User: A tryptophan on one of its helices marks this site on the target, a DUF6673 domain-containing protein from Lachnospiraceae.

The target sequence is: MFIWNGEKLAFNFLDADMMKKFNDASKEMWKELGEYEEKNVKDGMMGPEGVANESEIMSRFFDAVFGEGSADKIFTAKHDLTERTKAVKKLYSIRDSQLADHEKRVNELSKLLGAE

The starting minibinder is: MSRLERLKESARRIIERLLREFGRPPRAYGFFAFRVALFIDVFIGSLSDEEILEFVEEFLRRRFRR

Predicted structure:
């Protein structure tokens, strides 16, 4: 479950369809940020145009993961890059937690079955 | 420490070294730390540790030469 500004979006990284959507969207976001920044951003410094462009890239990421229109539902401002960066970090933290929980369950099962 | 955490720690050291080598401002660290962490998060299942860190070094050198 991903929650932002009271909006609840289903997120299970260990669902194969969701894992594929998340991984594909992540690759696209990284590519788009990288391409924009290589041409237009030095040492992380950007003006209003850069803030808008990167906000839109991150909005497309959320729409790709959760469905069209999702970014418009969860974010308070059209081009708030700080909010979007925090949201991306939160979502990756949730992914990491779901993976860690799965690994813990697998390790417990391995102990019960005598696997090493 | 997980593979993901180890790679991110190694990448952080590369960022620090290259910022110093190229004389880039310390404030740039956070920007590149986030971008490199994102790369590692995205590609950890597809690349070896060596390939990841080699890309990180080349990526940063290309950006710092500008």
């Amino acid at each position: 479950m991903f929650i932002w500004n009271g909006e609840k979006l289903a997120f299970n990284f260990l669902d194969a369809d969701m894992m594929k959507k998340f991984n594909d969207a992540s690759k696209e976001m990284w590519k788009e940020l990288g391409e924009y920044e290589e041409k237009n951003v030095k040492d992380g410094m950007m003006g209003p145009e850069g803030v808008a462009n990167e906000s839109e890239i991150m909005s497309r990421f959320f729409d790709a993961v959760f469905g069209e229109g999702s970014a418009d539902k969860i974010f308070t401002a059209k081009h708030d890059l700080t909010e979007r960066t925090k949201a991306v970090k939160k979502l990756y933290s949730i992914r990491d937690s779901q993976l860690a929980d799965h690994e813990k369950r697998v390790n417990e099962l391995s102990k019960l079955l005598g696997a090493e | 420490m997980s593979r993901l955490e180890r790679l991110k720690e190694s990448a952080r050291r590369i960022i620090e070294r290259l910022l110093r080598e190229f004389g880039r401002p310390p404030r740039a660290y956070g920007f590149f730390a986030f971008r490199v962490a994102l790369f590692i998060d995205v590609f950890i299942g597809s690349l070896s540790d060596e390939e990841i860190l080699e890309f990180v070094e080349e990526f940063l050198r290309r950006r710092f030469r500008r």

How do they meet?

Model: The binder's second and third helices surround that tryptophan, target W30, with leucine and phenylalanine side chains, while charged residues pair up nearby. All structures are modelled, and every effect on binding is a computed judgment of the interface rather than a measurement.

User: Each trial alters the best design so far. What do the binder substitutions F39→A and R66→Q do?

Model: Predicted affinity is far lower, and no reliable pose emerges. F39, in helix 2, lies against target W30, and the terminal R66 hydrogen-bonds to the backbone of target E37, E38, V41 and K42. Losing the ring or the arginine could be responsible.

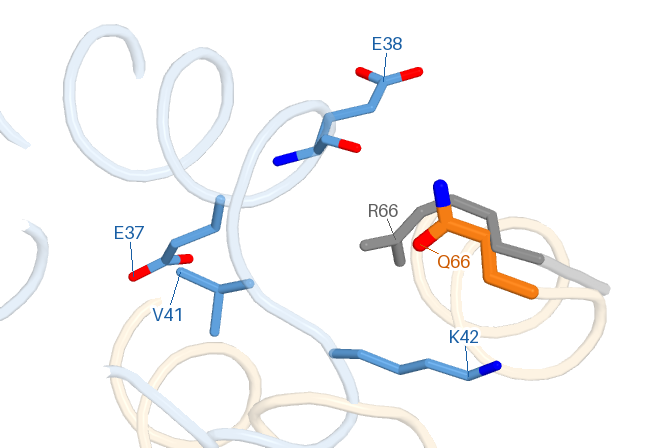
R66→Q is overlaid on the earlier pose near E37, E38, V41 and K42, with the old side chain gray, the new one orange and target residues blue. Here and below, any dashes link polar atoms that lie close in one sampled model; the description keeps to bonds found in a majority of the models.

User: What about R24→M with F34→I?

Model: The calculation strongly disfavors them and cannot place the binder confidently. Methionine cannot keep loop residue R24's salt bridge to target D43, and isoleucine has less reach than F34, which extends from helix 2 to target T85, V88 and K89. Their effects cannot be separated.

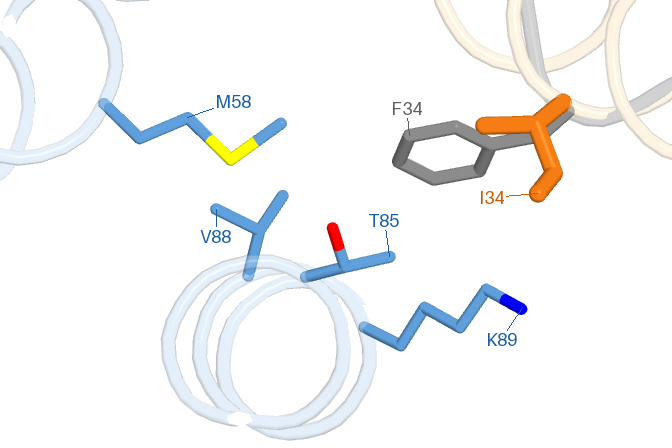
F34→I is overlaid on the earlier pose near target M58, T85, V88 and K89.

User: And F39→A with D41→N?

Model: This ranks far worse, with an uncertain pose. D41, in helix 2, rests on target Y92 and pairs with target R95, though it sits near the like-charged D96. Asparagine removes its charge, while alanine again removes a ring beside W30, so either may matter.

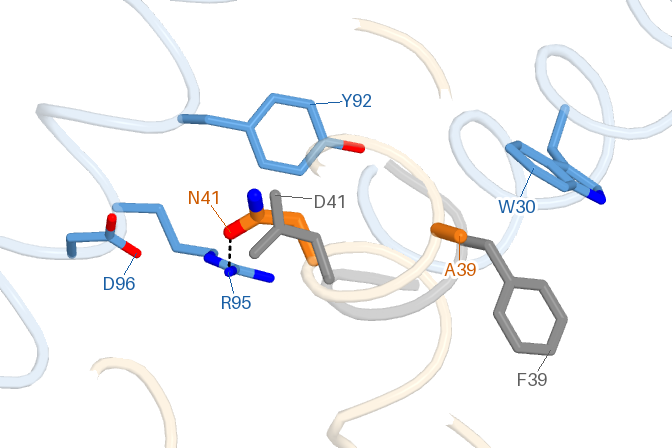
D41→N and F39→A are shown with target W30, Y92, R95 and D96.

User: How does F55→Y fare?

Model: It is predicted to be very harmful, leaving no dependable pose. F55 meets target W30 from helix 3. Tyrosine adds only a hydroxyl, which suggests this spot is too tight or too nonpolar for one.

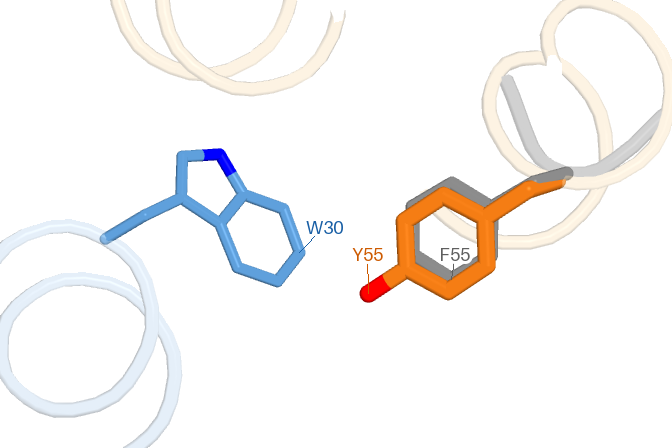
F55→Y is overlaid on the earlier pose beside target W30.

User: What happens with D41→Y and F64→H?

Model: Predicted affinity falls sharply, and the placement becomes uncertain. Tyrosine puts a bulky neutral ring where D41 pairs with target R95. F64, in helix 3, only grazes target D43, but a more polar histidine might disturb the binder's own packing.

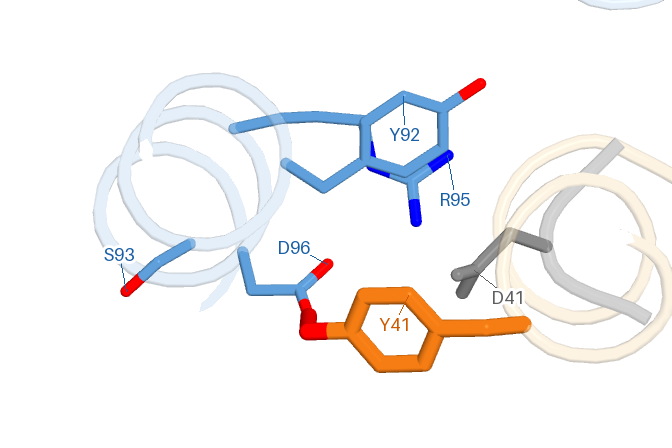
D41→Y is shown with target Y92, S93, R95 and D96.

User: And A28→L?

Model: It ranks worse. Leucine at this helix 2 position still touches target D43, but binder P25 loses that contact and binder R35 leaves target L33. The extra bulk probably nudges the surfaces apart.

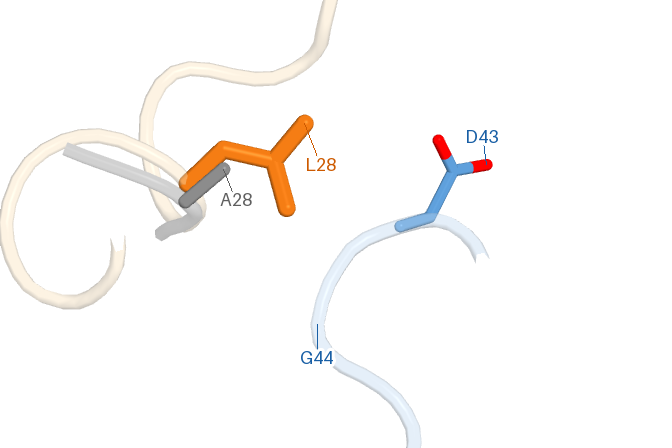
A28→L is shown with target D43 and G44.

User: What do D41→E and F43→H give?

Model: The pair is strongly disfavored by the calculation. The binder shifts: E41 pairs with target K89 instead of R95, and binder R24 and P25 lose target D43. H43, in helix 2, rests on target W30, which F43 only brushes. Keeping the negative charge at 41 is not enough in this combination.

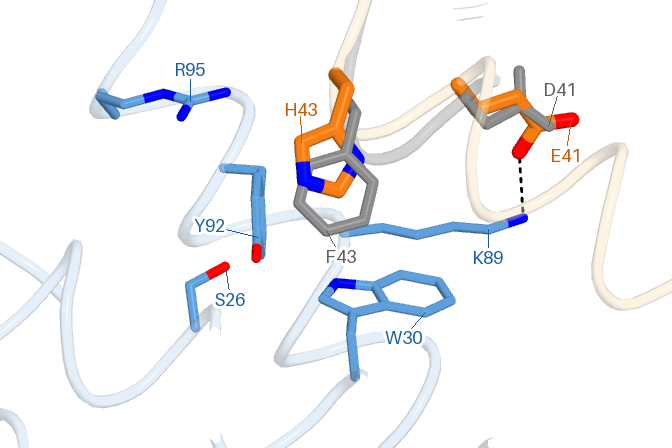
D41→E and F43→H are shown near target W30, K89, Y92 and R95, with the old binder overlaid on the new pose.

User: How about F32→Y?

Model: It is predicted to be helpful and becomes the best design so far. Both rings lie against target D43 from helix 2, and binder R66 loses its hydrogen bond to target E38. A hydroxyl may suit this polar loop, but the contacts do not explain the gain.

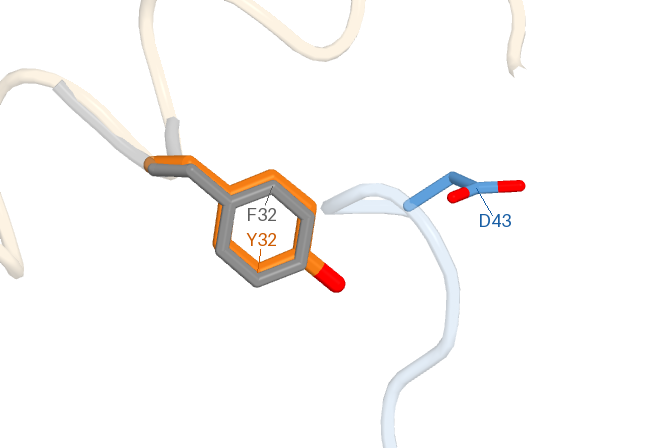
F32→Y is shown beside target D43.

User: And F39→I?

Model: Predicted affinity is lower. Isoleucine still touches target W30, but binder L38 no longer does, and a new hydrogen bond from binder Y32 to target D43's backbone does not compensate. A flat ring probably fits the tryptophan better than a branched chain.

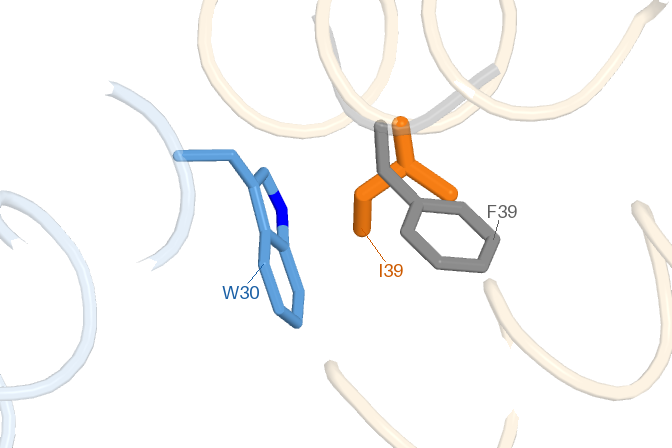
F39→I is shown beside target W30.

User: What comes of I44→Y with R66→N?

Model: They rank far worse, without a credible pose. I44, in helix 2, has no lasting target contact, while R66 bonds to the backbone of target V41 and K42. The shorter asparagine might lose those bonds, but neither substitution is isolated.

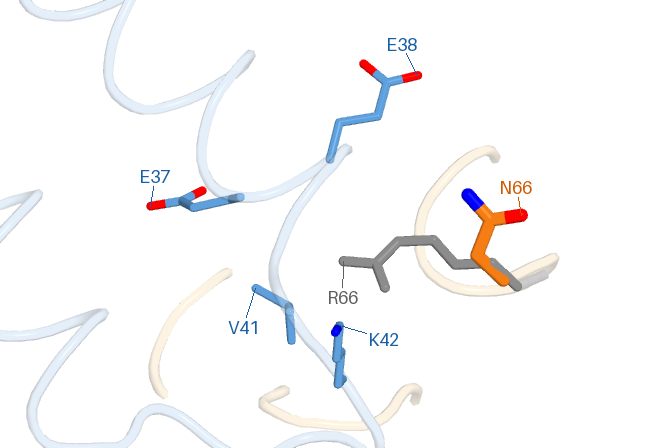
R66→N is shown with target E37, E38, V41 and K42.

User: And R27→S with I52→V?

Model: These are predicted to be harmless but no improvement, so neither is kept. Serine gives up R27's glancing contact with target M45, and position 52, in helix 3, stays clear of the target. Both seem peripheral to the interface.

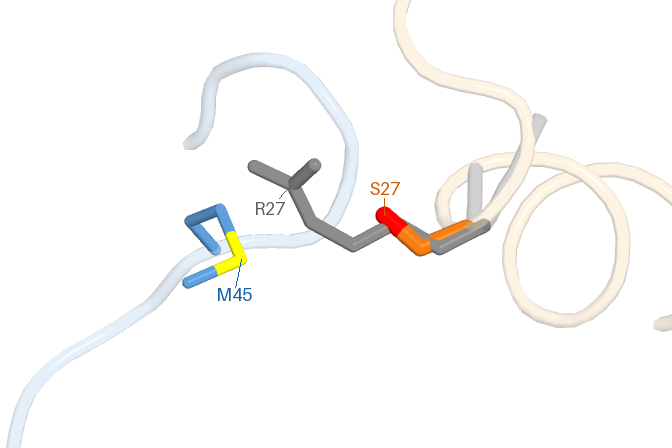
R27→S is shown near target M45.

User: What about F31→M with V42→Q?

Model: The calculation heavily disfavors them, and the pose is unresolved. In helix 2, F31 covers target E37, V41 and G44, and V42 sits against target S26 and K27. A flexible chain replaces the ring and a polar one replaces the valine, either of which could loosen the packing.

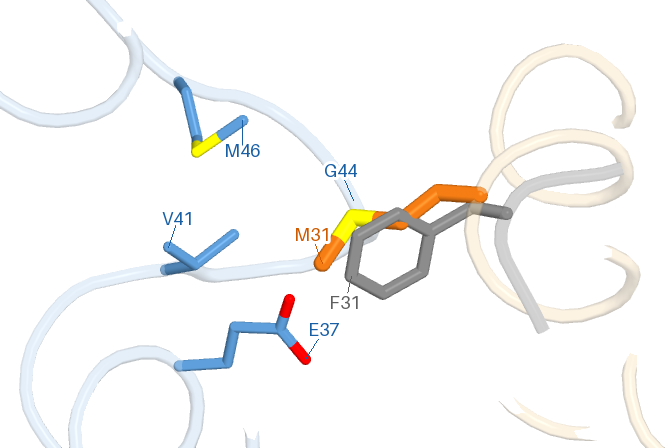
F31→M is shown with target E37, V41, G44 and M46.

User: How do F34→E and I44→Y fare?

Model: Predicted affinity is much higher, and both join Y32 in the best design so far. E34 gives up the ring's contacts with target M58 and T85 but forms a salt bridge with target K89. Y44 reaches target R95, where an aromatic ring can lie against the arginine. Both are plausible gains, though Y44 also appears in the poorly ranked pairing with R66→N, so neither earns sole credit.

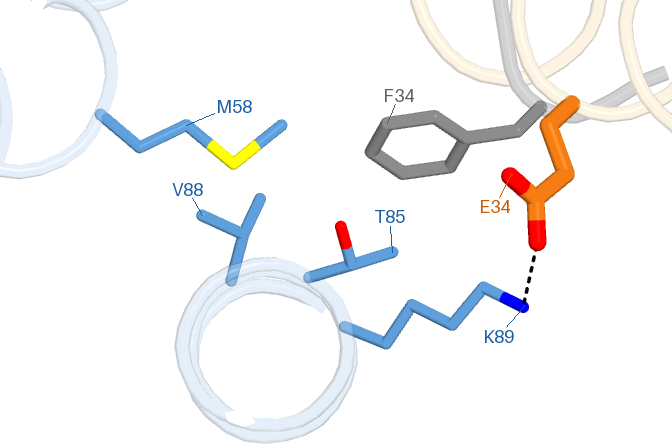
F34→E is shown with target M58, T85, V88 and K89.

User: And F43→M with Y44→I?

Model: This ranks far worse. F43 now lies against target K27 and W30, and Y44 against target R95, whereas neither replacement holds a stable contact. At least one of these rings seems important.

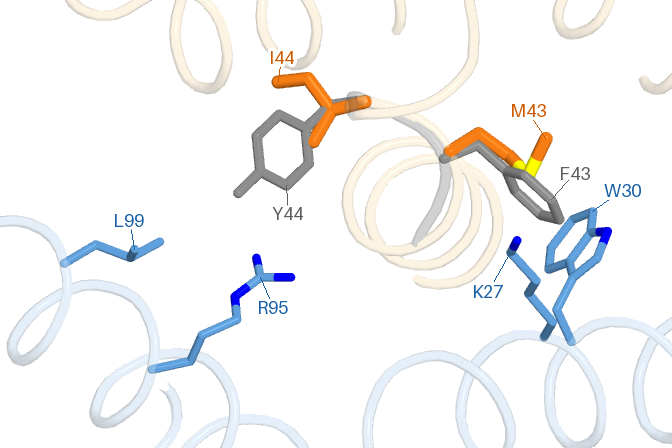
F43→M and Y44→I are shown with target K27, W30, R95 and L99.

User: What does A28→H do?

Model: It is predicted to be very harmful, and no convincing pose remains. Alanine fits against target D43. Together with the leucine result, this suggests there is little room beside that loop.

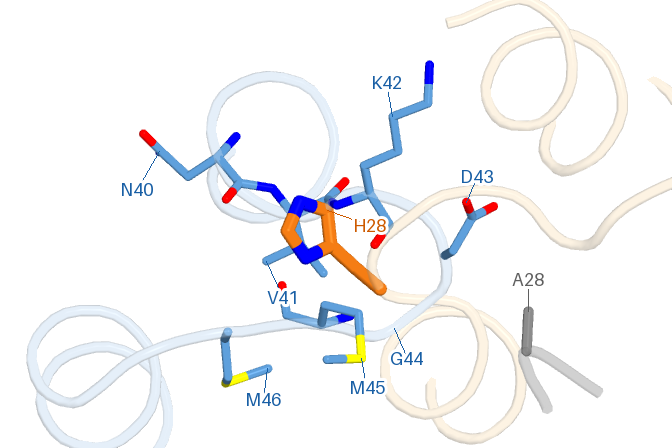
A28→H is overlaid on the earlier pose beside target residues N40 to M46.

User: How about E16→D with G45→L?

Model: Predicted affinity is far lower, with no trustworthy placement. Neither E16 in helix 1 nor G45 in helix 2 has a persistent target contact, so contacts offer no explanation. Aspartate is less suited to helices than glutamate and might unsettle the fold.

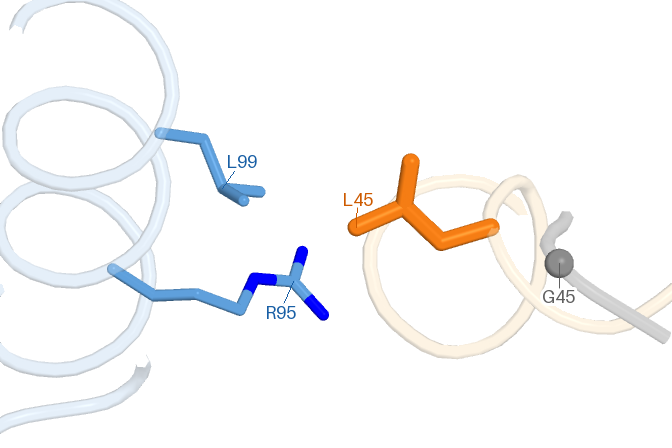
G45→L is shown near target R95 and L99.

User: And F43→Y with G45→L?

Model: They rank about the same and are not kept. Y43 preserves the contacts with target K27 and W30, and L45 reaches target F13. Leucine is thus tolerated here, which casts suspicion on E16→D in the previous trial without proving it.

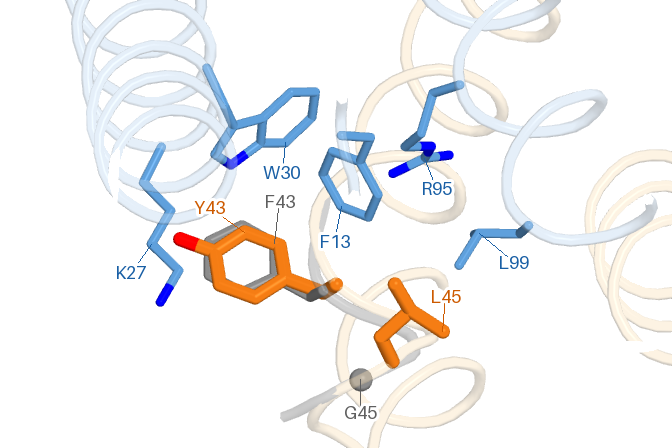
F43→Y and G45→L are shown with target F13, K27, W30, R95 and L99.

User: What about I15→L with R66→N?

Model: Predicted affinity is essentially unchanged, and neither is carried forward. Position 15, in helix 1, stays off the target. N66 only skims target E38 and K42, losing R66's hydrogen bonds, so those seem dispensable in this design. That also leaves the earlier result for I44→Y with R66→N unexplained.

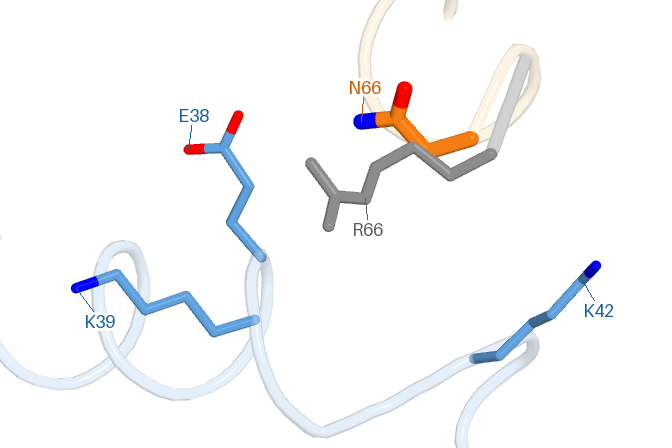
R66→N is shown with target E38, K39 and K42.

User: Which design is best overall?

Model: The one carrying F32→Y, F34→E and I44→Y ranks far better than the start and has a confidently predicted interface.

Its sequence is: MSRLERLKESARRIIERLLREFGRPPRAYGFYAERVALFIDVFYGSLSDEEILEFVEEFLRRRFRR

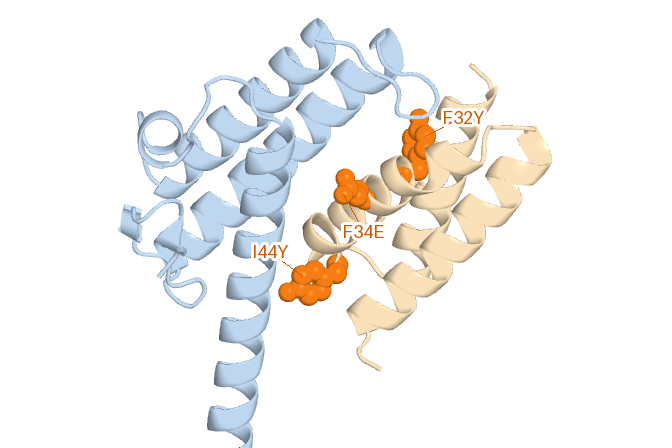
The final complex shows the target in pale blue, the binder in pale orange and the changed side chains as orange spheres.

User: What does this target want from a binder?

Model: The predictions favor a nonpolar, largely aromatic cluster around target W30, made of binder L38, F39, F43, F55 and F59. Phenylalanine is preferred to isoleucine at 39 and to tyrosine at 55, while 43 appears to accept tyrosine.

Beside target D43, they favor a small residue at binder position 28 and tyrosine at 32. Near target K89 and R95, they favor glutamate at 34 and tyrosine at 44, as a pair.

The best design also keeps binder F31 and V42 for packing, and salt bridges from binder R24 to target D43, R35 to E37 and E54, D41 to R95, and R62 to E38, though none of these is tested alone. The clearest things to avoid, by these predictions, are bulk at 28, a hydroxyl at 55 and loss of the ring at 39.